# Tuning a minibinder against a bacterial (Fe-S)-binding protein

Target, a bacterial (Fe-S)-binding protein: MAISKRVVLHFPRPLVDQPIIYRLVKDYNLMFNILKASVTPKEEGLLVLELSGNKEDYDKSMRYLAGVGVDIQPLSRDMYRNEDKCTHCGACVTICPTGAFLVDPDTRRVRFLDDRCIACGLCIKACPLRAMEMRI

Starting binder: GPTFDLSISEALEWAEIYETSFGSSVRNGNISSEAEAEQIEANFEYTAEQMVERNPNLSPAERRRLRREYRRVLRRMRRVARRFRRQ

Predicted structure:
Amino acid sequence: MAISKRVVLHFPRPLVDQPIIYRLVKDYNLMFNILKASVTPKEEGLLVLELSGNKEDYDKSMRYLAGVGVDIQPLSRDMYRNEDKCTHCGACVTICPTGAFLVDPDTRRVRFLDDRCIACGLCIKACPLRAMEMRI
Amino acid sequence: GPTFDLSISEALEWAEIYETSFGSSVRNGNISSEAEAEQIEANFEYTAEQMVERNPNLSPAERRRLRREYRRVLRRMRRVARRFRRQ
């Protein structure tokens, strides 16, 4: 069965001896589209991919990625902001890999554009008041 | 308006995350223009002032330390953003 899924790959350190993208294509017959490539505050790699292929190959590839030390988050969760807690400090703007937060220059309020959100969760620990929540 | 109920450690961590994320975003192209960088810097500056002024948990010495550290962070962010002014 053919599937297409968006995943966030978090690389806790350089995996210089692992040709990750090459193997996803050649060994697991996946097509990929890079949606975003970024670096976290701790200099760890973040890669947002759209992967397409049959379900069996996809499942095997996820096991491969976990086995080489890549943290994987599938895009199956929702993020929302508790407006009562948000102080519009803007830390989330700088950490979001997909531009889901914008600062209004006139009001200085931070807008959350949930249609750009991939539910990666990076903003959760960046928020000093814990305003960002992930609903499973 | 709201108050910032943060310890000195949490307030310092906030600025560290902000600076590190800003620097990474400029280097990797997530922030891609001078105008965008300036808007984010202005928001940091404003919020930093509020963090010091509207936090009842801080002693006078802690407020001075935070103000000093926040000024240093802002200077480093501006230094990173100067790359947009190069021709």

Every structure and every effect on binding described here comes from computation, not from an experiment.

## Candidate 1: R27K and N30R

Binder R27, in helix 1, forms a salt bridge with target E43, and binder N30, in the following loop, hydrogen-bonds to target S38. How is the R27K/N30R variant predicted to bind compared with the starting design?

Prediction: It binds far more tightly. K27 only grazes target E43, but R30 hydrogen-bonds to the backbone of target V39, T94 and C96 and rests against P97. Arginine's reach and multiple donors probably suit these backbone carbonyls, though neither mutation is tested alone. Both carry forward into the incumbent, the best design so far and the base for each new candidate.

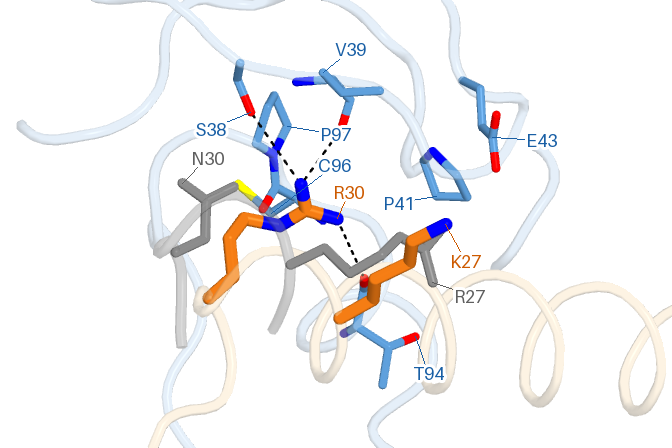
N30R and R27K, with old side chains in gray, new ones in orange, and target S38, V39, E43, T94, C96 and P97 in blue. Only one of the repeated predictions is pictured each time, with dashes for its possible hydrogen bonds; the description keeps to bonds found in a majority of the models.

## Candidate 2: Y18L and T47I

Binder Y18, in helix 1, lies against target C89, G90, A91 and T94 and hydrogen-bonds to the C89 backbone. Binder T47, in helix 2, also touches C89. Is the Y18L/T47I variant expected to bind more tightly than the incumbent?

Prediction: No, far less tightly, and no reliable bound arrangement emerges. Losing tyrosine's broad ring and hydroxyl is a plausible cause, but T47I may share the blame.

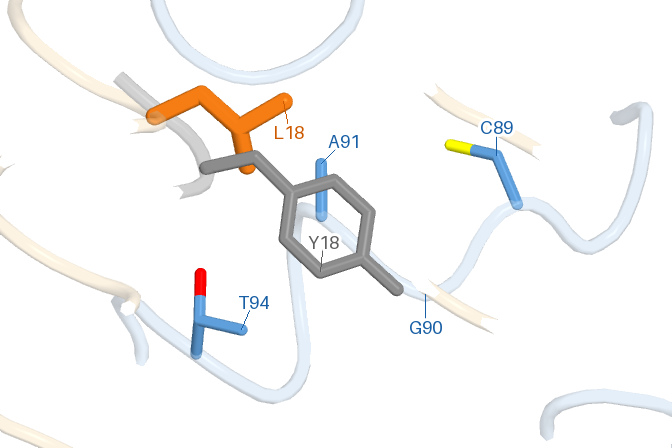
Y18L beside target C89, G90, A91 and T94.

## Candidate 3: T47V

Binder T47 sits against target C89, and valine replaces its hydroxyl with a methyl group. Should T47V be considered a predicted gain-of-binding variant?

Prediction: No, it loses a great deal of binding. V47 still touches target C89, so the contacts do not explain the drop. The hydroxyl may matter in this setting.

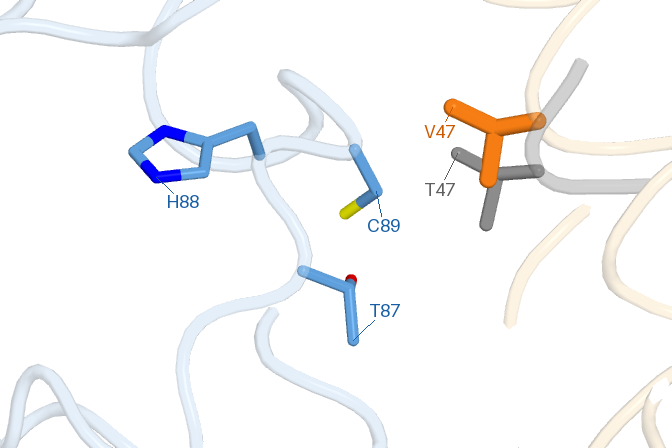
T47V near target T87, H88 and C89.

## Candidate 4: F4M

F4, in the binder's N-terminal loop, leans on target T87. How does the modelled binding of F4M compare with the incumbent's?

Prediction: It is much weaker, although M4 keeps the contact with target T87. A flat, rigid ring may seat the loop better than flexible methionine, but the contacts alone give no reason.

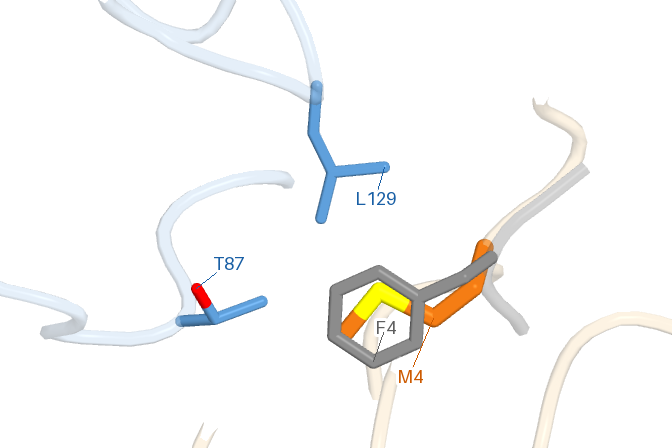
F4M with target T87 and L129.

## Candidate 5: W14F and E45V

Binder W14, in helix 1, touches target C89 and P128, while binder E45, in helix 2, has no lasting target contact. Is the W14F/E45V variant predicted to bind more tightly than the incumbent?

Prediction: No, much less tightly. F14 keeps both partners and V45 stays off the interface, while binder I40 and N43 gain contacts with target T94 and C89, respectively. The smaller ring may cover less surface, or valine may weaken helix 2; the two effects cannot be separated here.

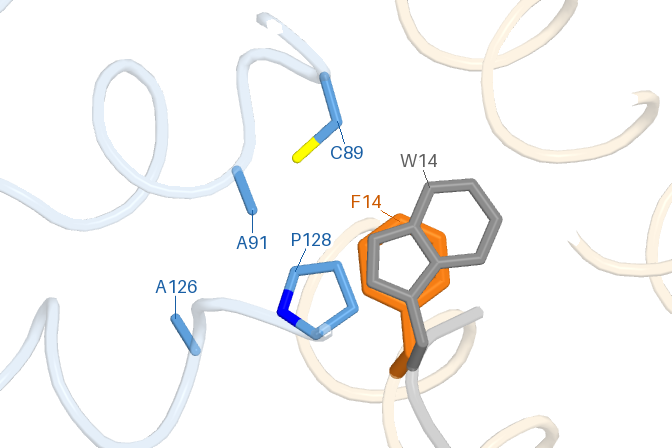
W14F among target C89, A91, A126 and P128.

## Candidate 6: F44L

Binder F44, in helix 2, only brushes target C89. Should F44L be expected to gain binding?

Prediction: No, it loses heavily. L44 is just as marginal at the interface, but other contacts shift. Binder I40 leaves target V93, while binder P2 meets target L129, binder N43 meets target C89, and binder T47 hydrogen-bonds to target T87. This suggests that F44 supports the binder's own packing and so positions other residues.

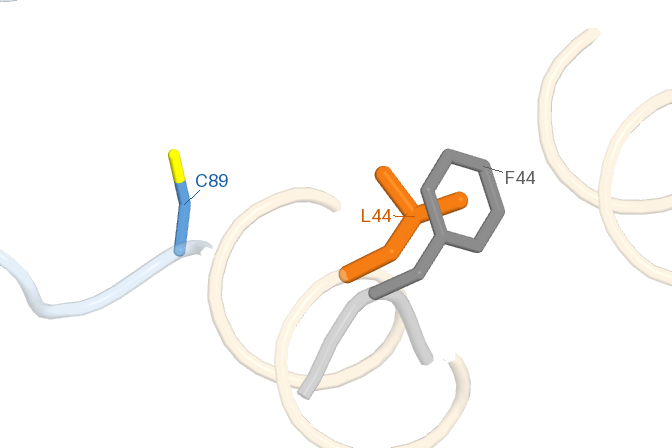
F44L near target C89.

## Candidate 7: S21V and K27Q

In helix 1, binder S21 nestles against target P41, T94 and I95 and hydrogen-bonds to T94, while binder K27 scarcely reaches target E43. How is the S21V/K27Q variant expected to bind relative to the incumbent?

Prediction: It binds far more weakly and cannot be placed with confidence. Valine adds bulk and removes a hydroxyl at a close contact, making it the likelier cause, though K27Q could contribute.

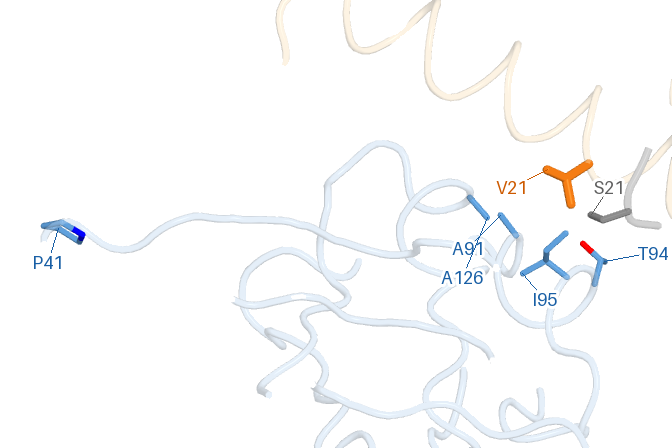
S21V among target P41, A91, T94, I95 and A126.

## Candidate 8: S25R and I40V

Binder S25, in helix 1, hydrogen-bonds to the backbone of target T94, and binder I40, in helix 2, touches target V93. Does the S25R/I40V variant have tighter computed binding than the incumbent?

Prediction: No, it is far weaker, and its position on the target is uncertain. Arginine may be too long for serine's short-range bond, and valine may reach target V93 less well.

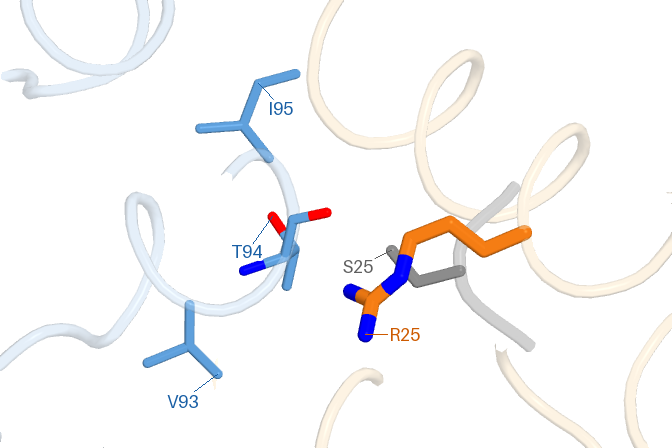
S25R beside target V93, T94 and I95.

## Candidate 9: T20L and S25H

Binder T20, in helix 1, makes no consistent target contact, whereas binder S25 bonds to the target's T94 backbone. Does T20L/S25H count as a predicted gain of binding?

Prediction: No, it is a large loss, with no dependable model of the complex. Histidine's ring may crowd the space serine occupies, although an effect of T20L cannot be excluded.

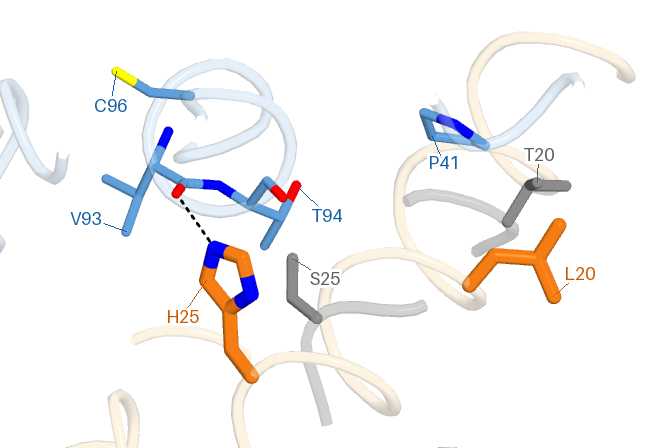
S25H and T20L with target P41, V93, T94 and C96.

## Candidate 10: I17P

Binder I17, within helix 1, rests on target A126. How is I17P predicted to bind compared with the incumbent?

Prediction: It binds much more weakly, with no well-defined placement. Proline lacks the backbone NH needed for helical hydrogen bonding, so it probably distorts the helix that presents binder W14, Y18 and S21.

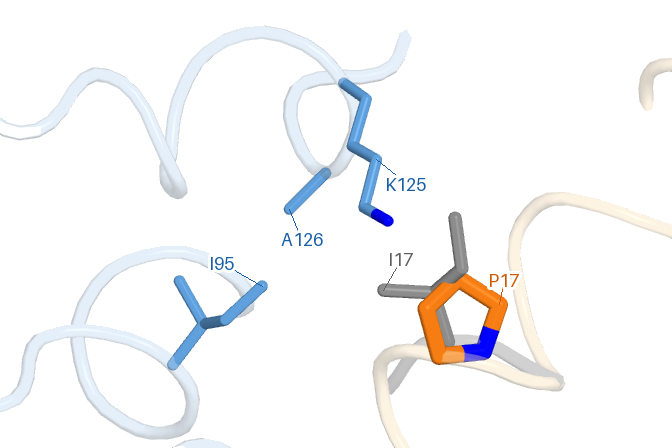
I17P laid onto the earlier design's pose, near target I95, K125 and A126.

## Candidate 11: S21L

Binder S21 fits among target P41, T94 and I95, hydrogen-bonding to T94. Is S21L expected to bind more tightly than the incumbent?

Prediction: No, far less tightly, and the complex is no longer modelled reliably. Here position 21 is changed alone. As with the valine-containing candidate, the result suggests that this site needs a small side chain, a hydroxyl, or both, despite its partly nonpolar surroundings.

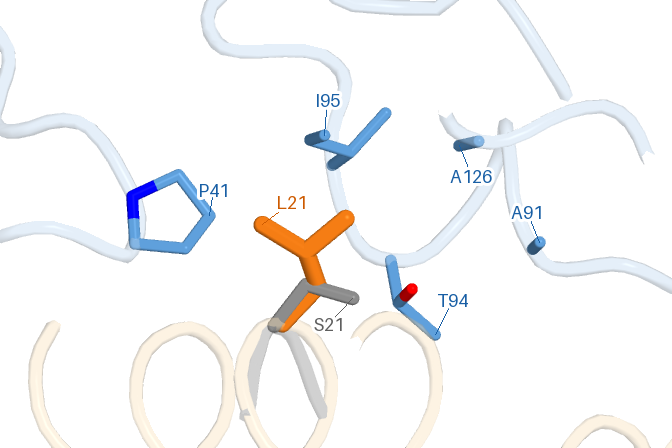
S21L laid onto the earlier design's pose, among target P41, T94 and I95.

## Candidate 12: N43L

Binder N43, in helix 2, hydrogen-bonds to the backbone of target H88 and R108. Should N43L be classed as a computed gain-of-binding variant?

Prediction: No, binding is roughly neutral, and the incumbent keeps N43. L43 presses against target C89, V103 and R108, and binder Q39 picks up target P105. Nonpolar contact from a similarly sized side chain apparently offsets the lost hydrogen bonds.

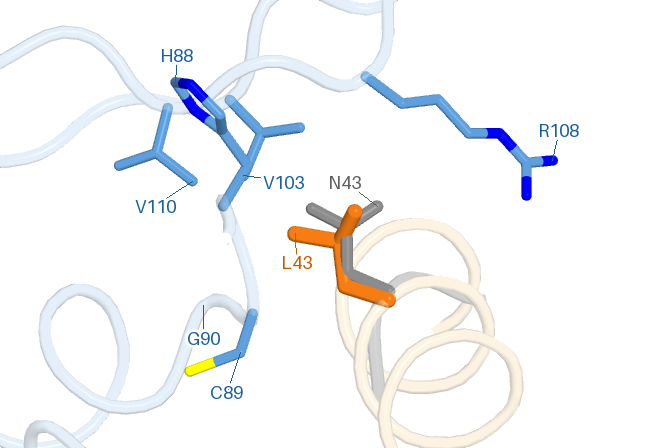
N43L with target H88, C89, V103 and R108.

## Candidate 13: F4L and T47L

Binder F4 touches target T87, and binder T47 touches C89 in the same target loop. How does the predicted binding of F4L/T47L compare with the incumbent's?

Prediction: It is far weaker, with no trustworthy bound structure. Single mutations at both positions have already proved costly, so losing the ring, losing the hydroxyl or crowding position 47 could each contribute.

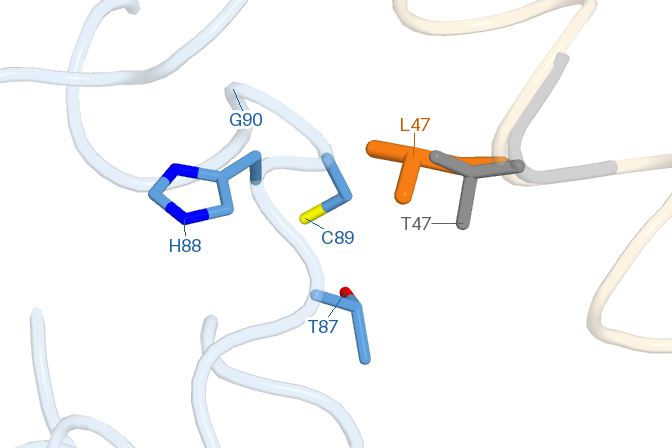
T47L laid onto the earlier design's pose, beside target T87, H88, C89 and G90.

## Candidate 14: S25E

Binder S25 makes its hydrogen bond with the backbone of target T94. Is S25E modelled to bind more tightly than the incumbent?

Prediction: No, much less tightly, and it finds no clear seat on the target. Glutamate is longer than serine, and its carboxylate cannot donate a hydrogen bond, so it is probably a poor neighbor for a backbone carbonyl.

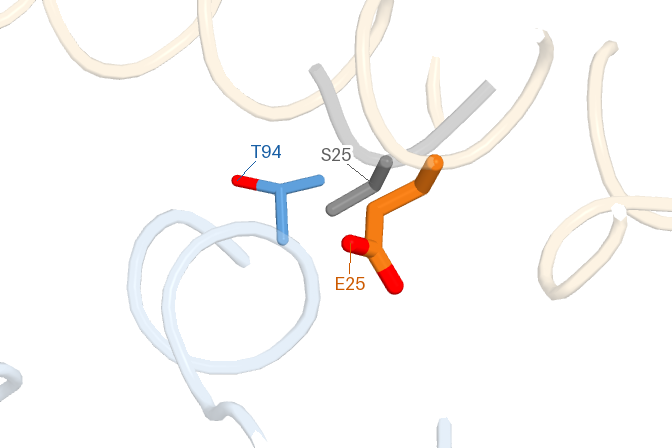
S25E next to target T94.

## Candidate 15: Y46F

Binder Y46, in helix 2, lies against target R108. Should Y46F be considered a predicted gain of binding?

Prediction: No, binding is about unchanged, and Y46 stays. F46 only skims target R108, which suggests that neither the hydroxyl nor this contact contributes much.

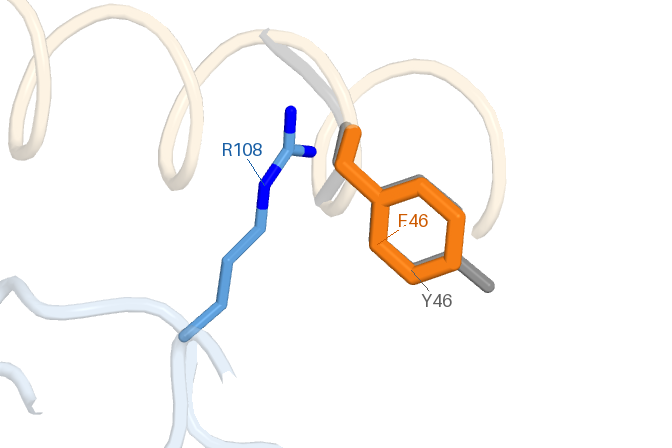
Y46F next to target R108.

## Candidate 16: S25A

Binder S25 bonds to the target's T94 backbone, and alanine removes its hydroxyl without adding bulk. How is S25A expected to bind compared with the incumbent?

Prediction: It binds more weakly. A25 hardly meets target T94, although binder Q39 gains contact with target P105. The loss is milder than in candidates carrying arginine, histidine or glutamate here, suggesting that both the hydrogen bond and small size matter.

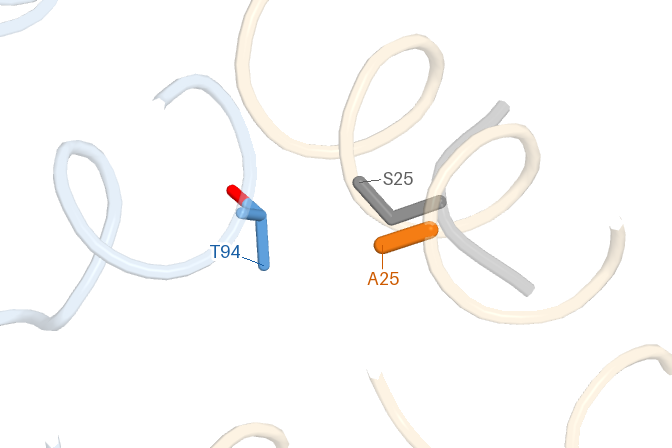
S25A beside target T94.

## Candidate 17: S24A

Binder S24, in helix 1, touches target P41. Is S24A predicted to bind more tightly than the incumbent?

Prediction: No, less tightly. A24 has no stable target contact, binder S21 loses target P41, and binder R30 loses its bond to the target's V39 backbone. Serine may help hold this part of the binder against the target's V39–P41 stretch.

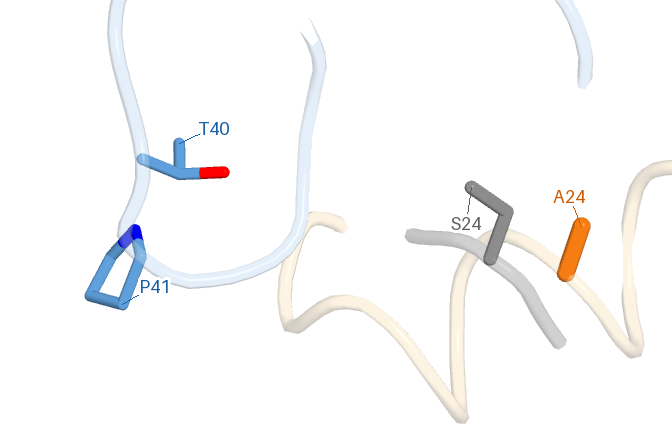
S24A near target T40 and P41.

## Candidate 18: Q39L

Binder Q39, in helix 2, contacts target V103. Should Q39L be considered a predicted gain-of-binding variant?

Prediction: Yes, it gains binding and becomes the incumbent. L39 keeps target V103 and adds P105 and R108. Valine, proline and the hydrocarbon stem of arginine offer a nonpolar patch that probably suits leucine better than glutamine's amide.

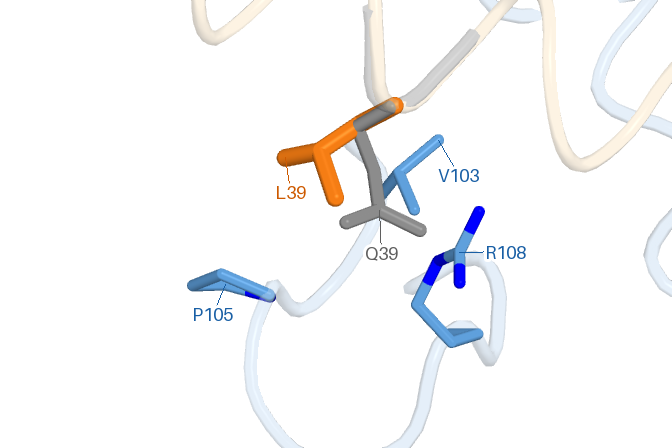
Q39L among target V103, P105 and R108.

## Candidate 19: I40L and T47V

Binder I40 rests on target V93, and binder T47 on target C89. How is the I40L/T47V variant predicted to bind compared with the incumbent, which now carries L39?

Prediction: It binds about as the incumbent does, and neither mutation is kept. L40 touches target G90, V93, T94 and V103, V47 touches target T87 and C89, and binder N43 gains contact with C89. Since T47V alone was very costly earlier, leucine's broader contact may compensate. However, I40L is never tested alone, and L39 could also change the cost of T47V.

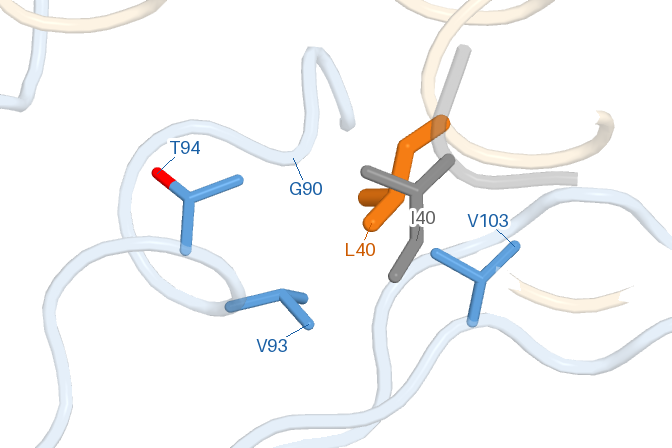
I40L among target G90, V93, T94 and V103.

## The design with R27K, N30R and Q39L

Candidate 18 is the best overall and is predicted to bind far more tightly than the starting design.

Final sequence: GPTFDLSISEALEWAEIYETSFGSSVKNGRISSEAEAELIEANFEYTAEQMVERNPNLSPAERRRLRREYRRVLRRMRRVARRFRRQ

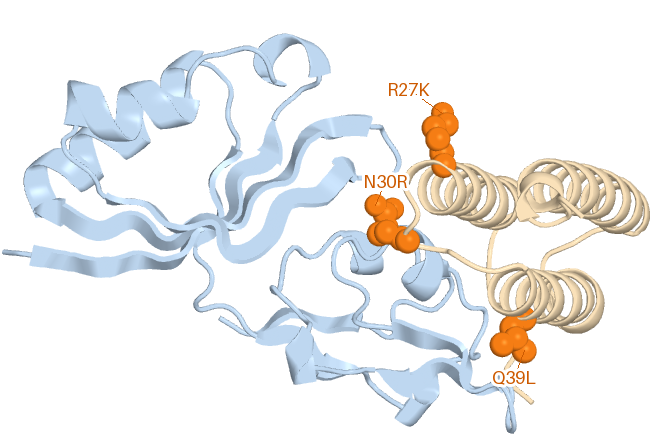
The whole final complex, with the target in pale blue, the binder in pale orange, and the side chains changed by R27K, N30R and Q39L as orange spheres.

## What this target wants from a binder

The predictions favor a first helix with large side chains followed by small polar ones. Binder W14, I17 and Y18 cover the target surface around C89, A91, A126 and P128, although W14 and Y18 are changed only in double mutants. Binder S21, S24 and S25 fit closely against target P41, T94 and I95, with S21 and S25 hydrogen-bonding to T94.

Around that center, the predictions favor arginine at binder position 30, tested together with K27, to reach the target backbone, and leucine at 39 to cover target V103, P105 and R108. They also favor keeping phenylalanine at binder positions 4 and 44. Threonine is the safest choice at 47, where valine is tolerated only alongside L39 and L40. Binder position 43 accepts asparagine or leucine, and 46 accepts tyrosine or phenylalanine.

To preserve predicted binding, avoid larger side chains at binder positions 21 and 25, loss of the hydroxyl at 24 or 25, proline within helix 1, and smaller or nonaromatic replacements for the rings at 4, 44 and probably 14 and 18.